# Shaping a nanobody against a DUF6883 domain

Target, a bacterial DUF6883 domain-containing protein: MKLPNAEQLVVGREKIEDYLLNPTHRYGASKAHCFGQFGFRAEHWELLAQSLREHGQLHEVTKVKQSVFGPRYEVDGTLPAPDGRTPRVRTVWQHDRGQQLAPRLVTAYPLEEVEP

Starting binder, a 125-residue nanobody (VHH): DVQLVESGGGLVQPGGSLRLSCAASGRISSRYALGWFRQAPGKEREFVVAISRGGIIYDAVSLEGRFTISRDNAKNTVYLQINSLRPEDTAVYYCASILENDYDDDSDDGEIGYWGQGTLVTVSS

Computed backbone of the complex, before any changes:
């Protein structure tokens, strides 16, 4: 199965700039290191954002977790990167209970160790 | 520590309205939404509605929009407006802090940090 309303997936600028590509973020620093090694840069945040939206559109849901806030979806698959690699990445999406038409990105991370 | 204190419960007739309040003592981490659960006699406690610090609202669809949550961050208080009350809304209403984990899919997302002691709402049949 695919994410609901996948054509309208939400990836916020703050999620990219302040977390996934922010090497000083408490929870995001290791992710920023990994995505940076693949060639993603904060000054071009739009490229990672679009790549993650396309990842959520292309690949199938591998896990659904229920919560009081609504379902969370895990999506595993390849993410083409600026440095030419295609790492396997997990994207995690939240479909907020009651209010939103499409899931929003919670987090993303490589499924395997990054080789320099 | 944080204490959550509910108020505003009481006896009302069907079709009536109530406004519940939940005042938090102490500082609530930005990782917590504030929300409401309810427990009817003989039933399990169920989620009603929550609001994040940033104003995102999560509500139970089965409540048909009759429950409106708002938050006053300066007063550290959340409010629940309950309209068009029905006998099945009779319950103890609990305020809760609910962990939001917007950075990982960690299993602690949705865990309760603190519970209030509850306020009784009775809708006459």
């Amino acid at each position: 199965m695919k994410l609901p309303n996948a054509e309208q997936l939400v990836v916020g600028r703050e999620k990219i700039e302040d977390y996934l590509l922010n090497p000083t973020h408490r929870y995001g620093a290791s992710k920023a290191h990994c995505f940076g090694q693949f060639g993603f840069r904060a000054e071009h945040w739009e490229l990672l954002a679009q790549s993650l939206r396309e990842h959520g559109q292309l690949h199938e849901v591998t896990k659904v977790k229920q919560s009081v806030f609504g379902p969370r979806y895990e999506v595993d698959g390849t993410l083409p990167a600026p440095d030419g690699r295609t790492p396997r990445v997990r994207t995690v999406w939240q479909h907020d209970r009651g209010q939103q038409l499409a899931p929003r990105l919670v987090t993303a991370y490589p499924l395997e160790e990054v080789e320099p | 520590d944080v204490q959550l204190v509910e108020s505003g419960g009481g006896l009302v007739q069907p079709g009536g309205s109530l406004r519940l309040s939940c005042a938090a003592s102490g500082r609530i981490s930005s990782r917590y939404a504030l929300g409401w659960f309810r427990q009817a006699p003989g039933k399990e406690r169920e989620f009603v509605v929550a609001i994040s610090r940033g104003g995102i609202i999560y509500d139970a669809v089965s409540l048909e929009g009759r429950f409106t949550i708002s938050r006053d961050n300066a007063k550290n208080t959340v409010y629940l407006q309950i309209n068009s009350l029905r006998p099945e809304d009779t319950a103890v209403y609990y305020c809760a802090s609910i962990l939001e984990n917007d950075y990982d899919d960690d299993s602690d997302d949705g865990e309760i940090g603190y519970w209030g002691q509850g306020t009784l709402v009775t809708v006459s049949s």

Residues are numbered sequentially along each chain, not by an antibody scheme. All structures and binding effects here were computed rather than measured, and experiments might disagree.

The site spanned the target's V68 and F69 loop, its D96 to Q99 loop, a cluster of Y19, H25 and Y27, and basic residues including K15, K65, R72 and R104. The binder surrounded V68 and F69 with A33, F37, F47, Y58 and I98, while its acidic CDR3 reached the cluster and the positive charges. Each step mutated the current lead and was compared with it.

## The CDR2 backbone and the F69 loop

Step 1, D59A in CDR2, left predicted affinity about unchanged. The aspartate had only grazed target R97 and G98, whereas the alanine formed main-chain hydrogen bonds with both. These brought no clear benefit, and the starting design remained the lead.

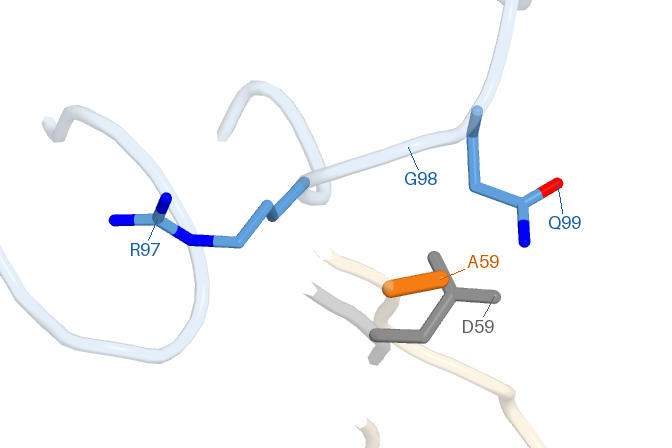
D59A beside target R97, G98 and Q99, with the old side chain gray, the new one orange and target residues blue. Dashes in these pictures mark polar contacts in a single prediction; the discussion ignores those that don't recur across predictions.

Step 2 introduced E100I in CDR3, and predicted affinity decreased. The glutamate had rested against target F69. Isoleucine would seem a natural partner for that ring, yet the variant could not be placed reliably, leaving the decrease unexplained.

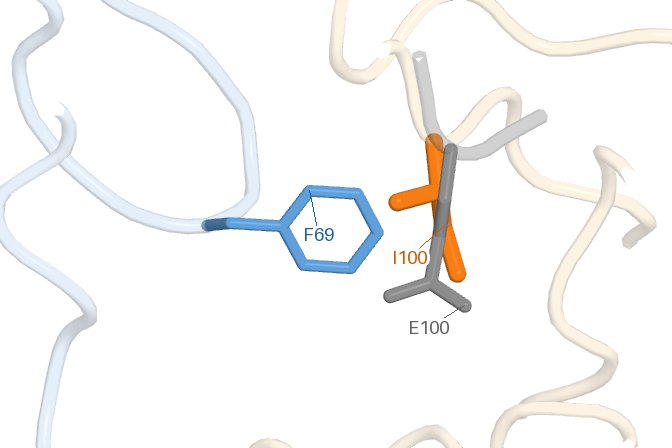
E100I next to target F69.

With D109G in CDR3, step 3 decreased predicted affinity sharply. The aspartate had lain against target F69 and R72, forming a salt bridge with the arginine. No dependable complex emerged, plausibly because glycine removed that charge pair and loosened the loop.

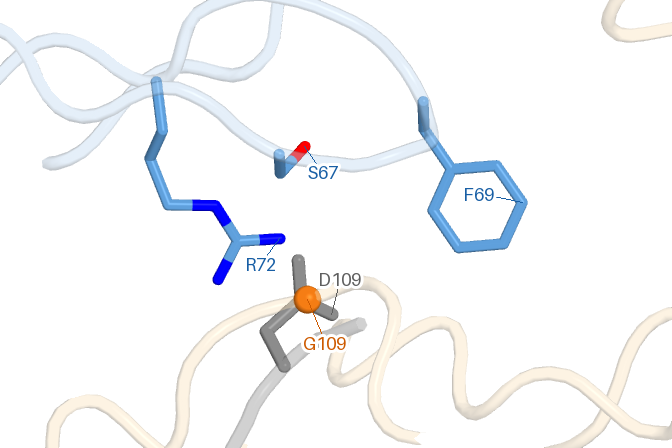
D109G with target S67, F69 and R72.

## Aromatic contacts in CDR2 and CDR3

Step 4 combined R31K + Y103W + D105Y, and predicted affinity fell steeply. Binder R31, in CDR1, had only brushed target Y27. In CDR3, Y103 had nestled among target Y19, H25 and Y27, while D105 had touched V92 and hydrogen-bonded through its backbone to K65. The variant's placement was uncertain, and no single mutation could be blamed.

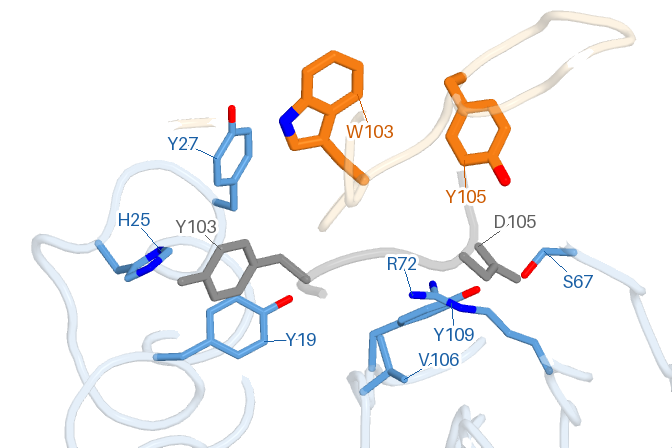
D105Y and Y103W laid onto the earlier design's pose, near target Y19, H25, Y27, R72 and Y109.

In step 5, Y58W + E100I greatly increased predicted affinity and became the current lead. In CDR2, W58 kept the tyrosine's contacts with target F69 and D96 and added a hydrogen bond to D96, while I100 lay against F69. Binder D59 gained a main-chain bond to target R97, and binder D102 lost its salt bridge to R72.

This variant differed from step 2 only by the tryptophan, which therefore made the difference in that background. Its indole probably suited the spot by offering both a broad face and an NH donor.

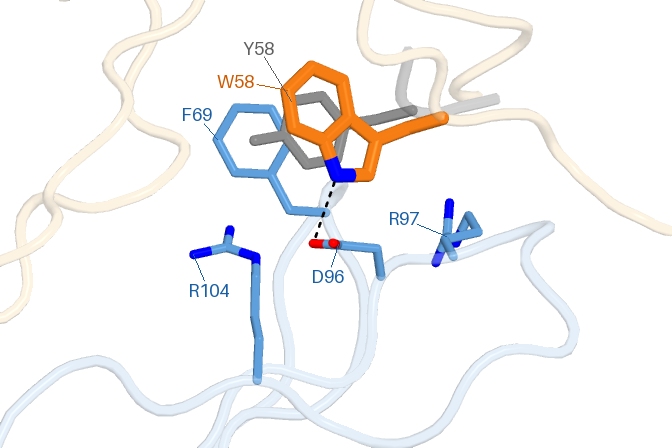
Y58W among target F69, D96, R97 and R104.

Step 6, W58Y + D59Y + D102W, produced a large decrease in predicted affinity. It removed the indole next to target D96 and put a ring where CDR2 met the R97 backbone. It also replaced CDR3's D102, which had paired with target R104 and bonded through its backbone to K15. Any of these could have contributed, and no credible binding mode was found.

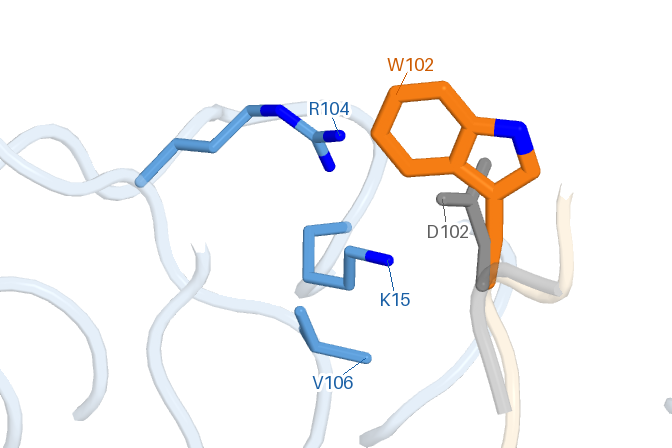
D102W near target K15, R104 and V106.

## Around the CDR3 aspartates

Predicted affinity decreased in step 7 with D104Y + D109S. In the current lead, binder D104 touched target T107 and hydrogen-bonded to target Y109, but the tyrosine merely skimmed Y19, Y27 and T107. Binder S109 offered R72 a hydrogen bond in place of the salt bridge and lost contact with F69. Binder D102 regained its bridge to R72, apparently too little compensation.

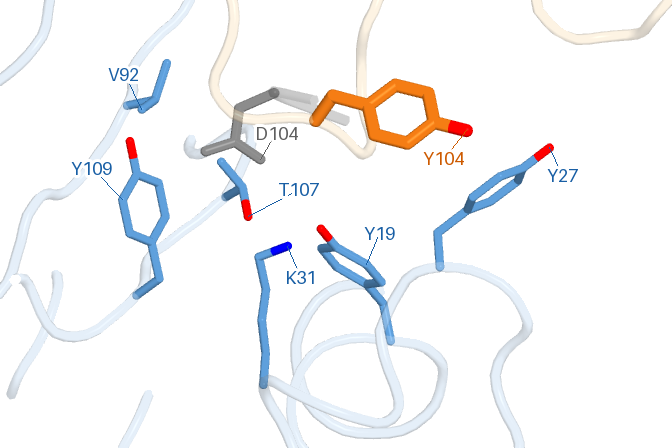
D104Y with target Y19, Y27, T107 and Y109.

Step 8 tried D104M + G110L, also in CDR3, and predicted affinity dropped markedly. Methionine lacked the carboxylate that had suited target Y109, and leucine added bulk where glycine had lightly touched target V68 and F69. Lost hydrogen bonding or crowding were possible causes, but the modelled complex was too uncertain to tell.

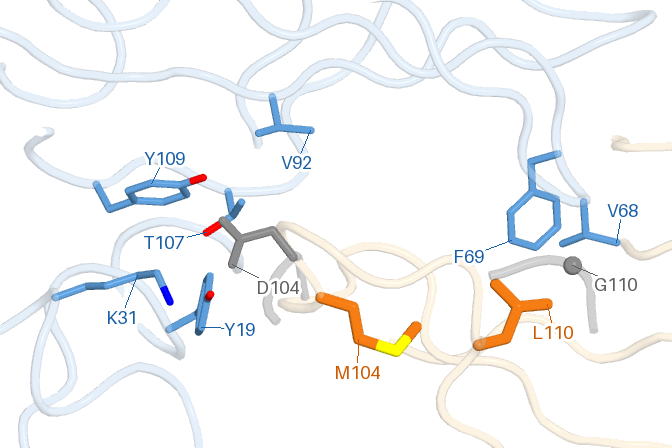
D104M and G110L with target V68, F69, T107 and Y109.

## The D96 loop and K65

Step 9, I56Y + D59A + S107D, increased predicted affinity and was carried forward. In CDR2, I56 had scarcely reached target Q99, whereas Y56 lay against D96 and Q99 and hydrogen-bonded to D96. Binder A59 extended the main-chain pairing from target R97 to G98.

In CDR3, D107 replaced the serine's backbone bond to target K65 with a salt bridge. Binder D105 picked up a backbone bond to K65 and contact with target Y109. Since D59A alone had been neutral earlier, the tyrosine and the new charge were the likelier contributors, though this step did not separate them.

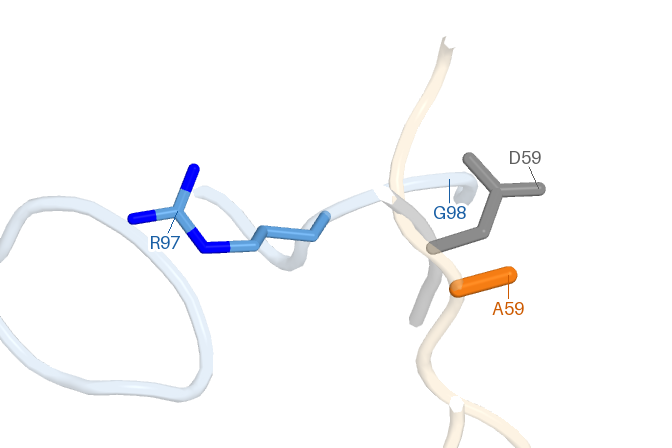
D59A alongside target R97 and G98.

## The Y19, H25 and Y27 cluster and nearby charges

A50Y + Y103A, in step 10, strongly decreased predicted affinity. In CDR2, the small A50 had just reached target F69, so tyrosine may have crowded it. In CDR3, A103 lacked the ring that had contacted target Y19, H25 and Y27. With no reliable placement, the two effects could not be distinguished.

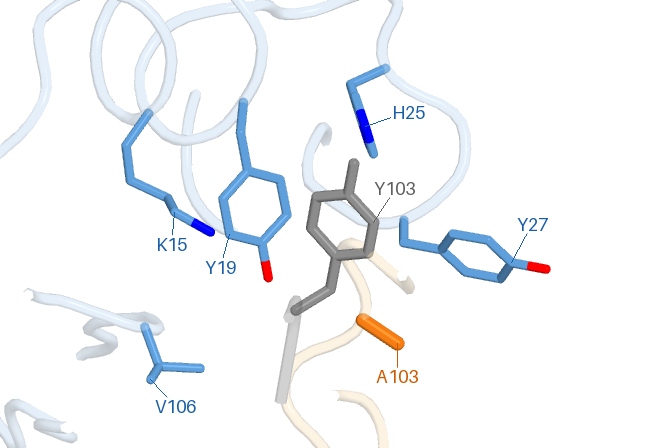
Y103A with target Y19, H25 and Y27.

Step 11 made D105E in CDR3, which increased predicted affinity and gave a new lead. The aspartate had contacted target K65, V92 and Y109 and paired with R90, but sat near the like charge of E74. The longer glutamate instead lay against target Y27 and paired with K31.

Its neighbors shifted too. Binder D104 gained salt bridges to target K65 and R72, and binder Y103 exchanged its backbone bond to Y19 for a hydrogen bond to H25. The benefit may thus have come from rearranging the loop.

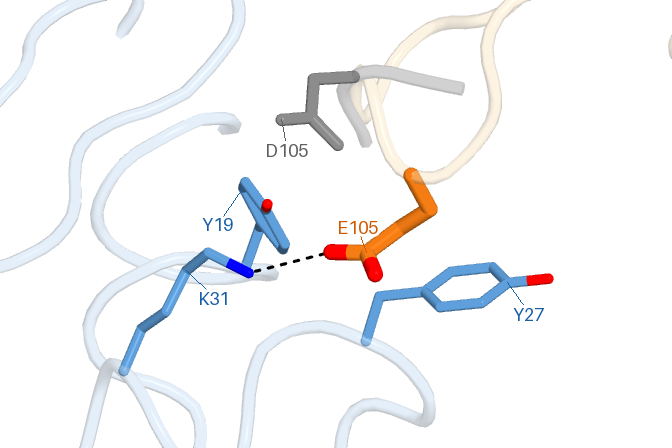
D105E near target Y19, Y27 and K31, with the old binder laid onto the new pose.

In step 12, D102G caused a steep decrease in predicted affinity and left the binding mode unresolved. This CDR3 aspartate's remaining contact had been a backbone hydrogen bond to target K15, which glycine could also make. That contact did not account for the result, although added flexibility or lost negative charge might.

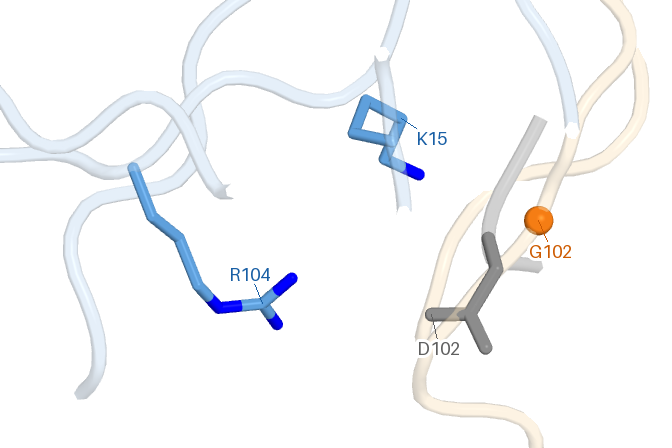
D102G beside target K15 and R104.

Step 13, D107T, decreased predicted affinity. The CDR3 threonine still touched target K65 but could not form a salt bridge. Binder D104 also lost its bridges to K65 and R72, and binder Y103 switched its hydrogen bond from H25 back to Y19. The charge at 107 appeared to support the surrounding network.

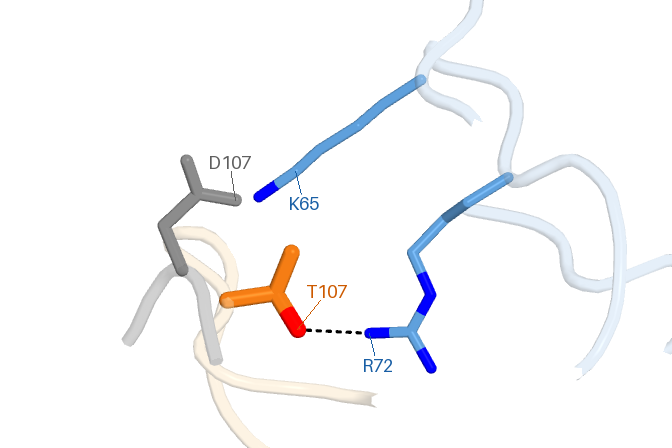
D107T with target K65 and R72.

## Side-chain size across the interface

Predicted affinity decreased greatly in step 14 with A59P + I98Y. In CDR2, proline removed a backbone NH where A59 had paired with target R97 and G98. In CDR3, tyrosine enlarged a side chain already in contact with target V68 and F69. Either could explain why no convincing complex was obtained.

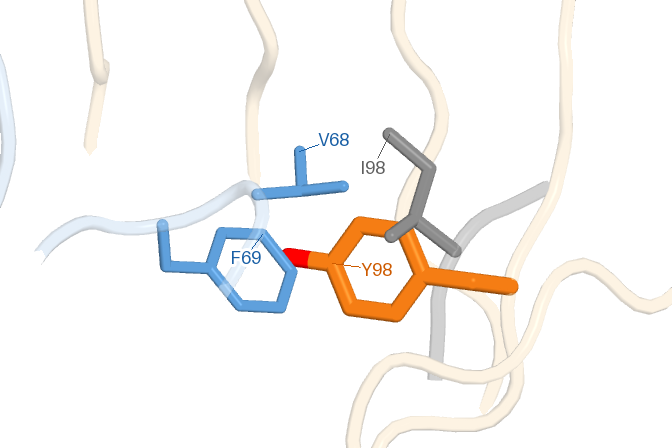
I98Y laid onto the earlier design's pose, beside target V68 and F69.

Step 15 combined W58G + A59Q + Y103W, for a large decrease in predicted affinity and an uncertain placement. Glycine removed the indole from target F69 and D96, glutamine added bulk near R97 and G98, and tryptophan replaced the tyrosine bonded to H25. Y103W had also featured in step 4, but was never tested alone.

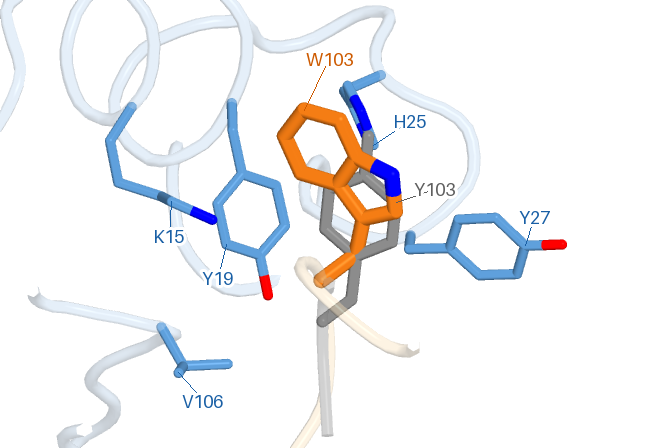
Y103W among target Y19, H25 and Y27.

Shortening a CDR3 side chain with I100V decreased predicted affinity in step 16. Both residues touched target F69, so valine perhaps covered the ring less fully. Greater hydrophobicity was not a general rule here, however, since isoleucine had fared worse than glutamate in step 2.

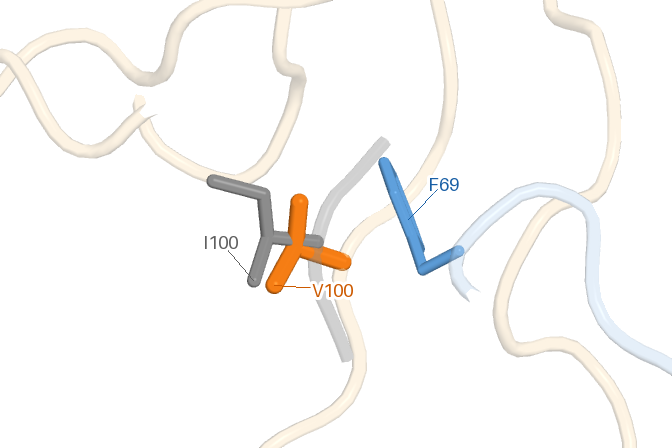
I100V against target F69.

Step 17, E105Y in CDR3, made little difference to predicted affinity, and the lead was retained. Tyrosine kept the contact with target Y27 but gave up the K31 salt bridge, while binder Y103 lost its hydrogen bond to H25. Those bonds were apparently dispensable or offset by the new ring.

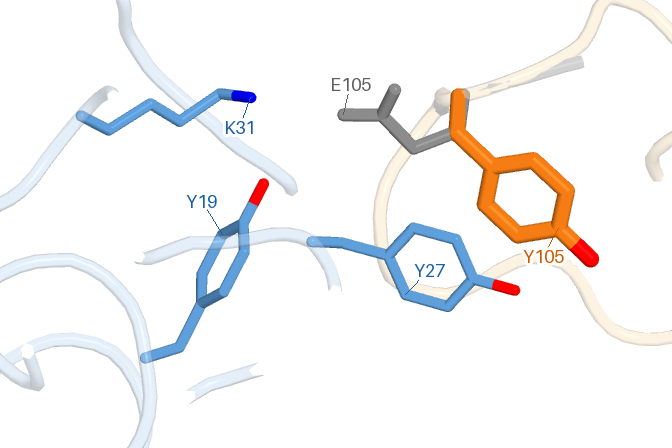
E105Y near target Y19, Y27 and K31.

## What the target wants from a binder

The best design came from step 11. It carried I56Y + Y58W + D59A + E100I + D105E + S107D, with a confidently modelled interface and far higher predicted affinity than the start.

Final binder: DVQLVESGGGLVQPGGSLRLSCAASGRISSRYALGWFRQAPGKEREFVVAISRGGYIWAAVSLEGRFTISRDNAKNTVYLQINSLRPEDTAVYYCASILINDYDEDDDDGEIGYWGQGTLVTVSS

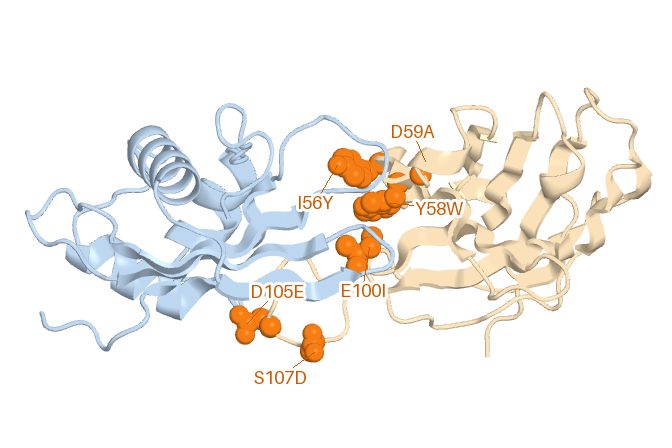
The final complex, with the target pale blue, the binder pale orange and side chains that differ from the start as orange spheres.

The predictions favored a nonpolar cradle for target V68 and F69, built from binder A33, F37, F47, W58, I98 and I100. In CDR2, they favored aromatic hydrogen-bond donors facing target D96, namely W58 and probably Y56, with the backbone at 59 free to pair with R97 and G98.

In CDR3, they favored aspartates at 102, 107 and 109, and probably 104, facing the target's basic surface around K15, K65 and R72. Tyrosine at 103 suited the Y19, H25 and Y27 cluster, although it was only ever changed in combination. Position 105 accepted either glutamate or tyrosine against target Y27.

The predictions argued against glycine at binder positions 102 and 109, losing the charge at 107, and shortening I100 to valine. Bulky residues at 50, 98 and 110, and proline at 59, also warranted caution, though that evidence came only from combined mutations.